# A minibinder against the ribonuclease VapC

The starting design was a 65-residue minibinder with two helices lying against the ribonuclease VapC from Alphaproteobacteria. All structures and binding effects described here were computed, not measured.

Target: MIVIDTSAIMAILLDEPEADRCIAAIAGSDILLMSAGTLAETLIVADRRAVGTEAATLIDGLGVEVVPVTPEDARRVAAAYTQWGKGLHPAALNFGDCFGYALARERDCPLLFIGEDFARTDIVSAA

Starting design: MTEEEKKERRKRIIRQIKNLTPILLDYIEEYLETDGDDSEKILRFIKKVKLLIIEIMIVLIDDLN

Folding the sequences together gives this model.
């Protein structure tokens, strides 16, 4: 079981150096999760990069389970920002990052991400 | 992992392959009808879906052993 961050989907779609590592982590996992907040961010970012259709098709084709954002989840997202957020901690998580972080912590599972921000938190990397 | 959990895992993996394969074929058909910069983007996506199917298939077949 892993939670997927926007950065991992974008690495695959844009053929970034980390793409193959993200593909291997996805293929090696039995359950793929994404917060509905992360899905919204991913579709917006992918559309701006002219790969929005590909992003939606890939997420659906992989059978990613999209987890709703409840009021309880919103509180966990806000708490994640207070702990790790930009201007508050060197990890400097932005608003969008906090959805993936909060879900991965709540489900006690790794997060698949690219970059240094999540690496400066207590989250377990899927890759 | 129980035998029931193993069977459910294999079913999910098979479903992923069944979902991705027609996606790959549809994009190949689109690629054959597309020119220029758009064709390069489509081909890049084809290659990534292909690699996903290959990696998932390897996981499935190794799990049968």
């Amino acid at each position: 079981m892993i939670v997927i961050d926007t950065s991992a989907i974008m690495a695959i779609l844009l053929d970034e150096p980390e793409a193959d590592r993200c593909i291997a982590a996805i293929a090696g996992s039995d359950i793929l999760l994404m917060s509905a907040g992360t899905l919204a961010e991913t579709l917006i970012v992918a559309d701006r990069r002219a790969v929005g259709t590909e992003a939606a098709t890939l997420i659906d084709g992989l059978g990613v389970e999209v987890v709703p954002v409840t009021p309880e989840d919103a509180r966990r997202v806000a708490a994640a920002y207070t702990q790790w957020g930009k201007g508050l901690h060197p990890a400097a998580l932005n608003f969008g990052d906090c959805f993936g972080y909060a879900l991965a912590r709540e489900r006690d599972c790794p997060l698949l991400f690219i970059g240094e921000d999540f690496a400066r938190t207590d989250i377990v990397s899927a890759a | 992992m129980t035998e029931e959990e193993k069977k459910e895992r294999r079913k999910r993996i098979i479903r992923q392959i069944k979902n991705l394969t027609p996606i790959l074929l549809d994009y190949i058909e689109e690629y054959l009808e597309t020119d220029g910069d758009d064709s390069e983007k489509i081909l890049r996506f084809i290659k990534k879906v292909k690699l996903l199917i290959i990696e998932i298939m390897i996981v499935l077949i190794d799990d049968l052993n």

The binder's first helix ran past target D30, T57, G61 and L62. Its second helix covered a hydrophobic patch including target I12, L13, I23, I26, L58 and L62, with the acidic D15 at its edge. Each trial made replacements in the parent, the best design up to that point.

## R12L/F45M/L51P/V59I

Binder R12 formed a salt bridge with target D30, F45 lay on target L13, E54 and L58, L51 touched target I23, and V59 grazed target A27 and G28. In the predictions, this variant behaved as a severely compromised binder, with no reliable pose. Proline probably disrupted the second helix, though the other replacements may also have hurt.

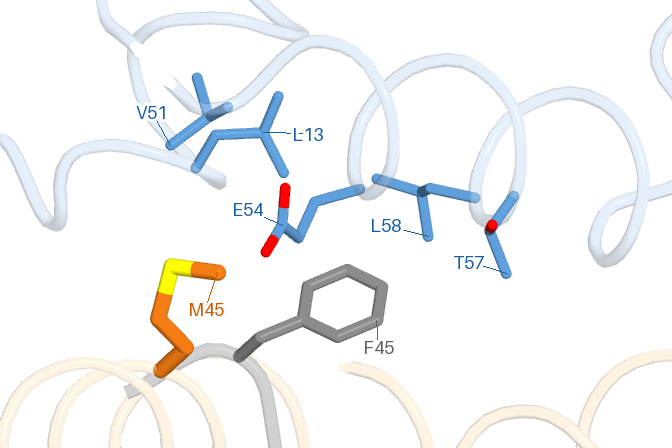
F45M, overlaid on the parent's pose near target L13, E54 and L58, with the old side chain gray, the new one orange and target residues blue. Here and below, any dashes link polar atoms that lie close in one sampled model; the description keeps to bonds found in a majority of the models.

## F45I/E55Q

Binder F45 covered target L13, E54 and L58, while E55 rested on target I23. This variant may well bind less tightly than the parent, according to the modelling. Q55 kept its contact, but I45 reached only target E54. Despite new contacts elsewhere, losing the ring's hydrophobic coverage was the likely cost.

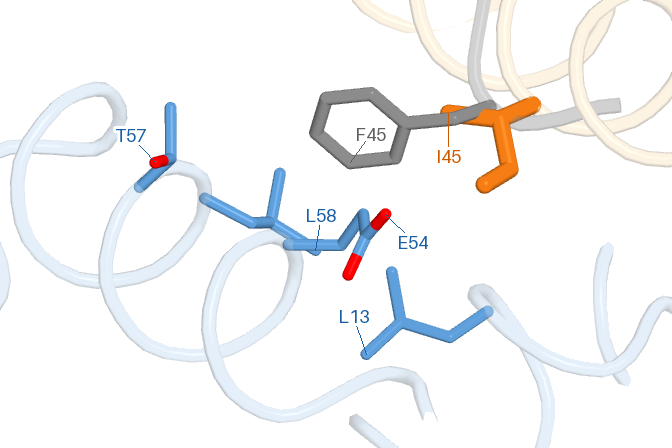
F45I beside target L13, E54, T57 and L58.

## L20M/L51M/L52M/V59Q

Binder L20 sat on target G61, L51 on target I23, and L52 on target I23, I26 and L62, while V59 was peripheral. These replacements were predicted to disfavor complex formation. M20 added target L62 and Q59 settled onto target A27 and G28, but M52 lost target I26 and M51 only brushed target I23. Flexible methionines perhaps filled the patch less snugly.

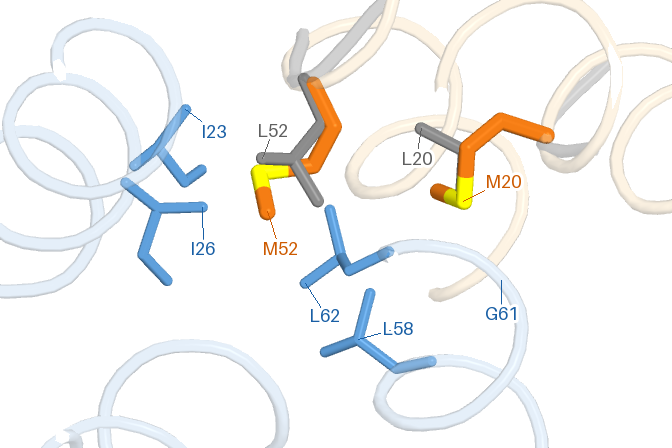
L52M and L20M with target I23, I26, G61 and L62.

## N19E/I23M

Binder N19 and I23 rested on target G61 and T57, respectively. Predicted binding was greatly diminished by the pair, and no dependable pose emerged. Glutamate may have been repelled by nearby target D60, but its effect could not be separated from the methionine's.

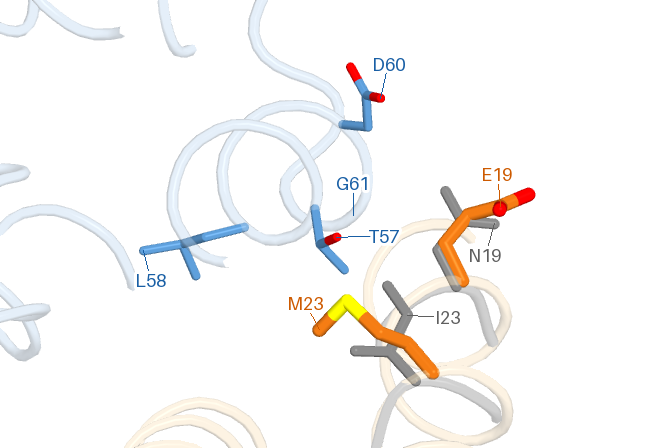
I23M and N19E near target T57, D60 and G61.

## Q16N/R44F

Binder Q16 hydrogen-bonded to the backbone of target L62, and R44 lay against target D15. Modelled binding deteriorated sharply, leaving the pose uncertain. Asparagine may have been too short for the backbone bond, and phenylalanine a poor neighbor for an aspartate.

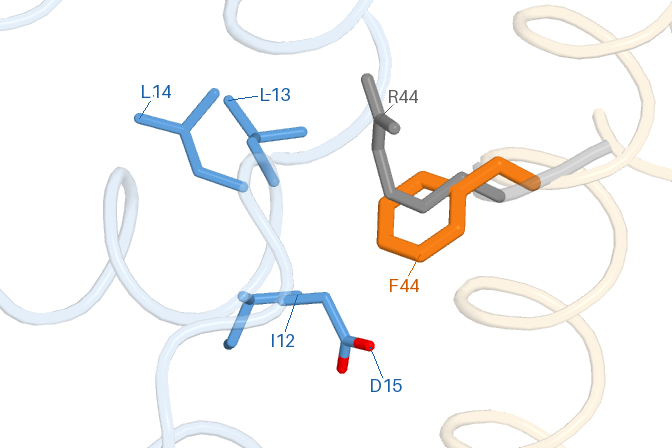
R44F beside target L13, L14 and D15.

## R12M/I23V

Binder R12 held target D30 by a salt bridge and a backbone hydrogen bond, and binder I23 touched target T57. Adding these replacements was expected to make binding much weaker. V23 kept its contact, whereas M12 only skimmed target D30, L62 and G63. The loss of arginine's charge and hydrogen bonding seemed the likelier cause.

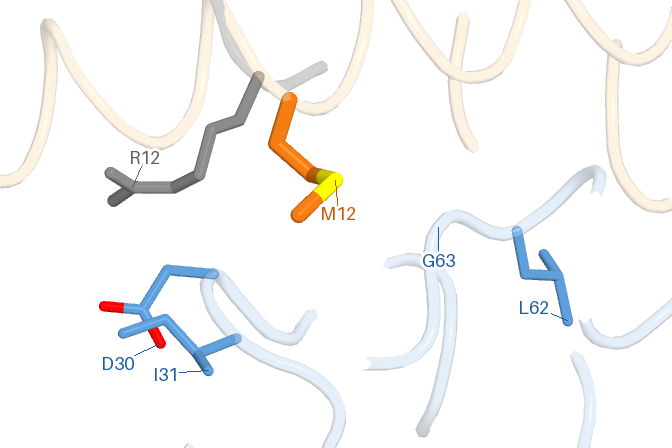
R12M near target D30, L62 and G63.

## L20K/R44V/F45I/V59F

Binder L20 met target G61, R44 met target D15, F45 covered target L13, E54 and L58, and V59 sat at the rim. This variant behaved as a far poorer binder in the modelling and found no convincing pose. It may have combined the packing loss seen earlier with I45 and an awkwardly placed charge at position 20.

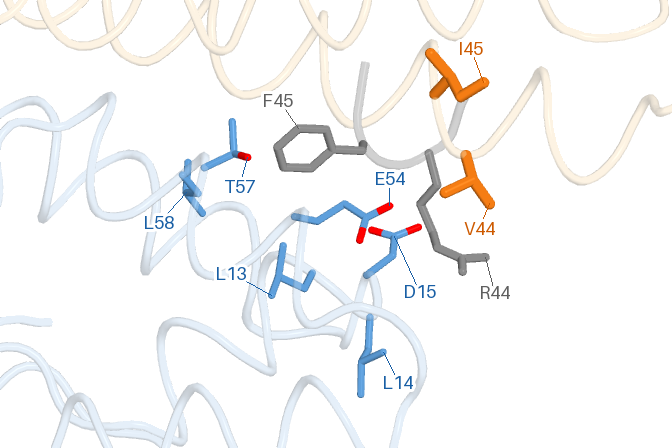
F45I and R44V, overlaid on the parent's pose near target L13, D15, E54 and L58.

## K48I/L52F

Binder K48 touched target I12 and paired with target D15, while L52 sat on target I23, I26 and L62. This variant may well bind more tightly than the parent, by prediction, and it became the new parent. I48 packed against target I12 and L13, and F52 kept leucine's partners while also reaching target I12 and L58. Fuller hydrophobic burial apparently outweighed losing the salt bridge and binder R44's contact with target D15, although neither replacement was tried alone.

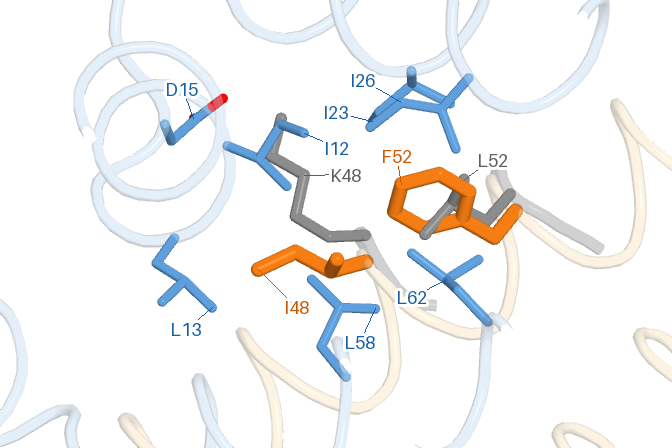
L52F and K48I with target I12, L13, D15, I23, I26, L58 and L62.

## Q16Y/I23H/K41R/F45Y

Binder Q16 and K41 bonded to the backbone of target L62 and A50, respectively. Binder I23 touched target T57, and F45 now covered target L13, E54, T57 and L58. The set was predicted to strongly disfavor complex formation, and gave no trustworthy pose. Bulkier or more polar groups may have fitted these close contacts poorly.

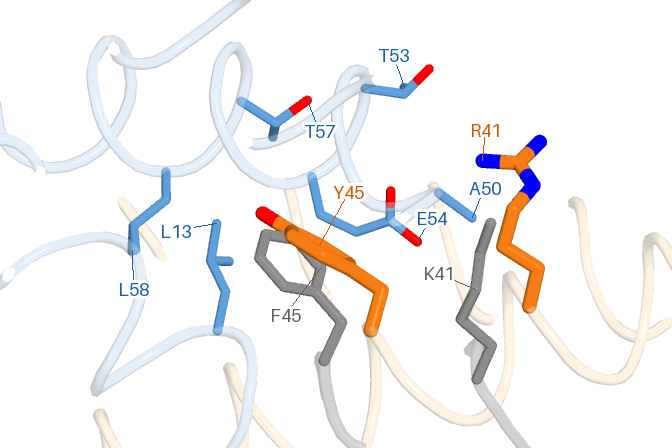
F45Y and K41R near target L13, A50, E54 and L58.

## L20H/I48M/L51R/F52Y

Binder L20 touched target G61, while I48, L51 and F52 lay over the hydrophobic patch. Computed binding was heavily diminished, with no well-defined pose. Burying tyrosine's hydroxyl among nonpolar side chains was one plausible penalty among several.

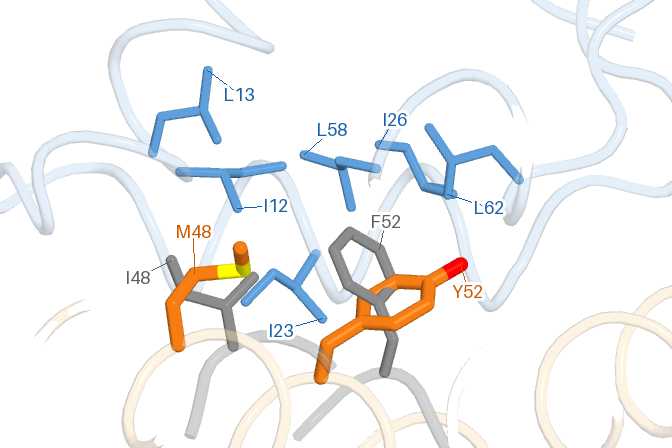
F52Y and I48M with target I12, L13, I23, I26, L58 and L62.

## R12K/F45V

Binder R12 paired with target D30, and F45 spanned target L13, E54, T57 and L58. Predicted binding deteriorated greatly. K12 only grazed target D30 and I31, binder R9 lost target D30, and V45 retained just target E54. Positive charge alone apparently could not stand in for arginine, though the smaller valine probably shared the blame.

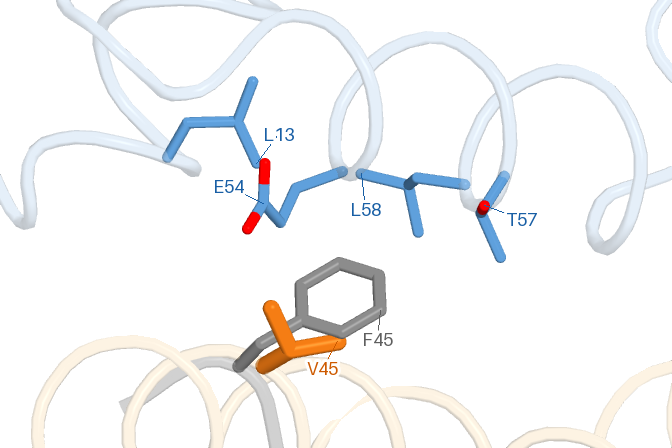
F45V beside target L13, E54, T57 and L58.

## K47R/L51Q/I56L/D62K

Binder K47 and D62 had no lasting target contacts, while L51 touched target I23 and I56 touched target A27. Adding these replacements was expected to make binding tighter, and the variant became the parent.

R47 formed salt bridges with target D15 and D20. Q51 and L56 kept the old contacts, and K62 stayed clear of the target. Binder N19 and R44 gained backbone hydrogen bonds to target G61 and L13, and binder R12 traded its backbone bond to target D30 for one to target A27. Arginine's engagement of the acidic edge was the most evident explanation, but it was not isolated.

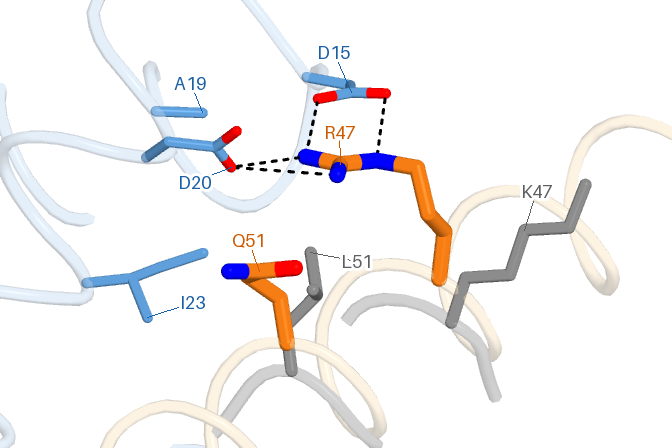
L51Q and K47R with target D15, A19, D20 and I23.

## R15Q/I54T

Neither binder R15 nor I54 made steady contact with the target. The variant behaved as roughly equivalent to the parent in the predictions and was not kept. Both new residues stayed off the interface. Binder Q51 gained a hydrogen bond to target D20, while binder R12 lost its salt bridge and backbone bonds, so the contacts did not readily explain the tie.

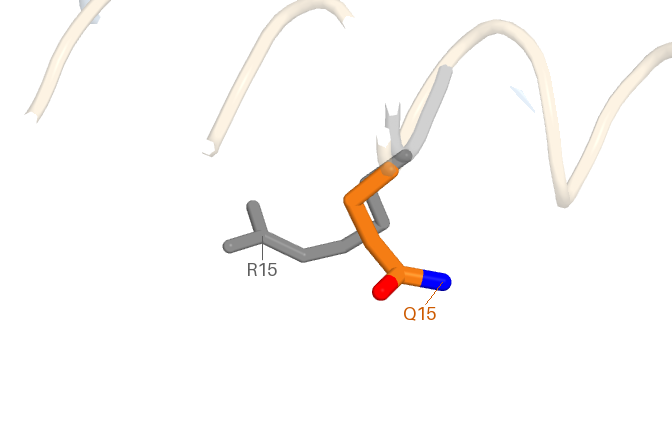
R15Q, with no target residue close enough to be drawn.

## Q16L/I48W

Binder Q16 packed against target L62 and bonded to its backbone, while I48 lay on target I12 and D15. This variant may well bind far less tightly than the parent, as modelling yielded no credible pose. Leucine's side chain could not hydrogen-bond, and tryptophan was perhaps too large.

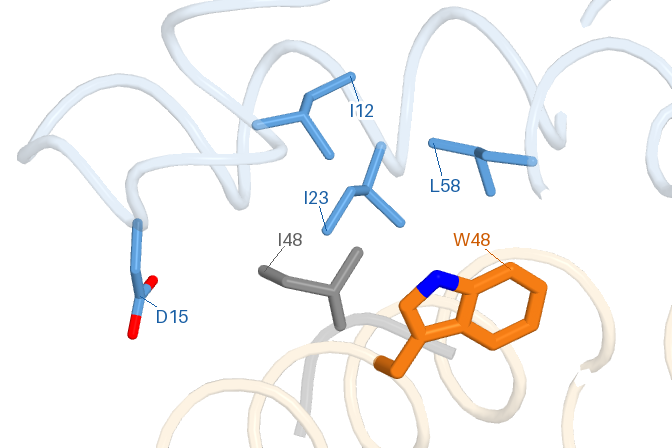
I48W, overlaid on the parent's pose near target I12, D15, I23 and L58.

## Q16V/R44W/Q51M/F52D

Binder Q16 and R44 bonded to the backbone of target L62 and L13, Q51 touched target I23, and F52 filled the hydrophobic patch. Together the replacements were computed to disfavor complex formation severely, and the pose was unresolved. Burying aspartate was probably costly, as was giving up the backbone bonds.

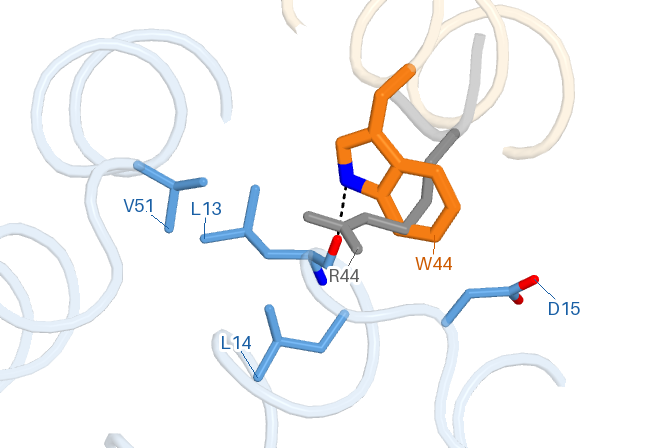
R44W beside target L13, L14, D15 and V51.

## R47W/Q51N/F52L/E55D

Binder R47 bridged target D15 and D20, F52 filled the patch, and Q51 and E55 touched target I23, with E55 also reaching target A24. Predicted binding was greatly diminished. W47 and N51 lost steady contact, L52 kept only target I23 and L62, and D55 only target I23. Binder R12 and N19 also lost polar contacts, suggesting that the whole interface had loosened.

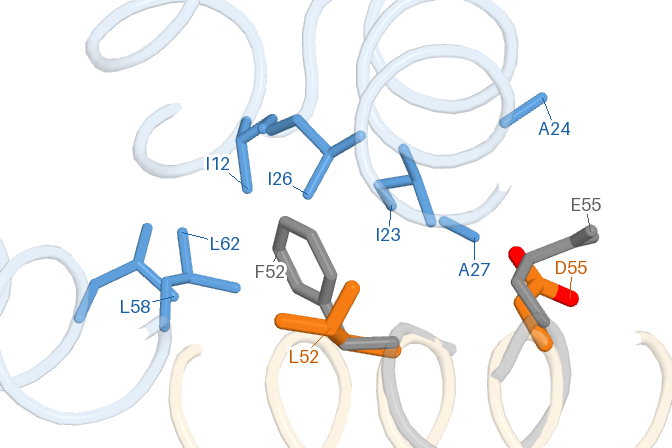
F52L and E55D with target I12, I23, A24, I26, L58 and L62.

## R9Y/F45S

Binder R9 formed a salt bridge with target D30, and F45 covered target L13, E54, T57 and L58. Modelled binding deteriorated. Y9 still touched target D30, but neither it nor binder R12 made a salt bridge there, and S45 scarcely reached target E54. A new salt bridge from binder K41 to target E54 apparently did not compensate.

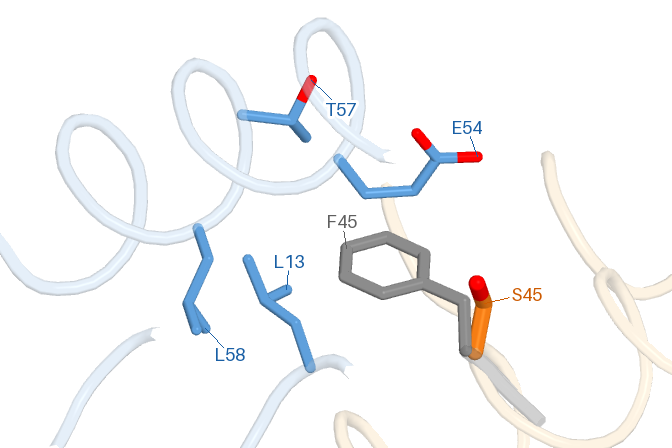
F45S beside target L13, E54, T57 and L58.

## The resulting design

The best design carried K47R/K48I/L51Q/L52F/I56L/D62K. It was predicted to bind better than the starting design, with a confidently modelled interface.

Final design: MTEEEKKERRKRIIRQIKNLTPILLDYIEEYLETDGDDSEKILRFIRIVKQFIIELMIVLIKDLN

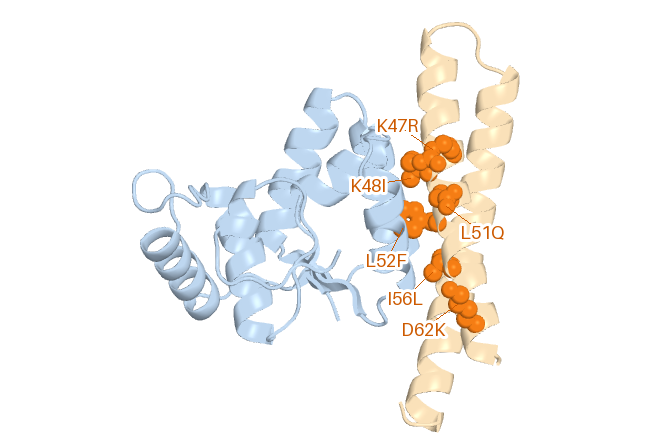
The final complex, with the target pale blue, the binder pale orange and side chains that differ from the start as orange spheres.

## What the target wants

The predictions favored a hydrophobic center of binder F45, I48 and F52 over target I12, L13, I23, I26, L58 and L62. Around it they favored arginines facing acidic residues: binder R9 and R12 at target D30, and binder R47 at target D15 and D20. Binder Q16, N19, K41 and R44 supplied hydrogen bonds to the target backbone, while binder L20 and I23 packed on target G61 and T57. Binder position 51 accepted glutamine, and positions 15 and 54 tolerated change.

Every variant that replaced binder R12, Q16, I23, R44 or F45 was predicted to bind worse, although replacements always came in groups. The predictions also argued against smaller or more polar residues in place of either phenylalanine, tryptophan at binder positions 44, 47 or 48, and proline within the second helix.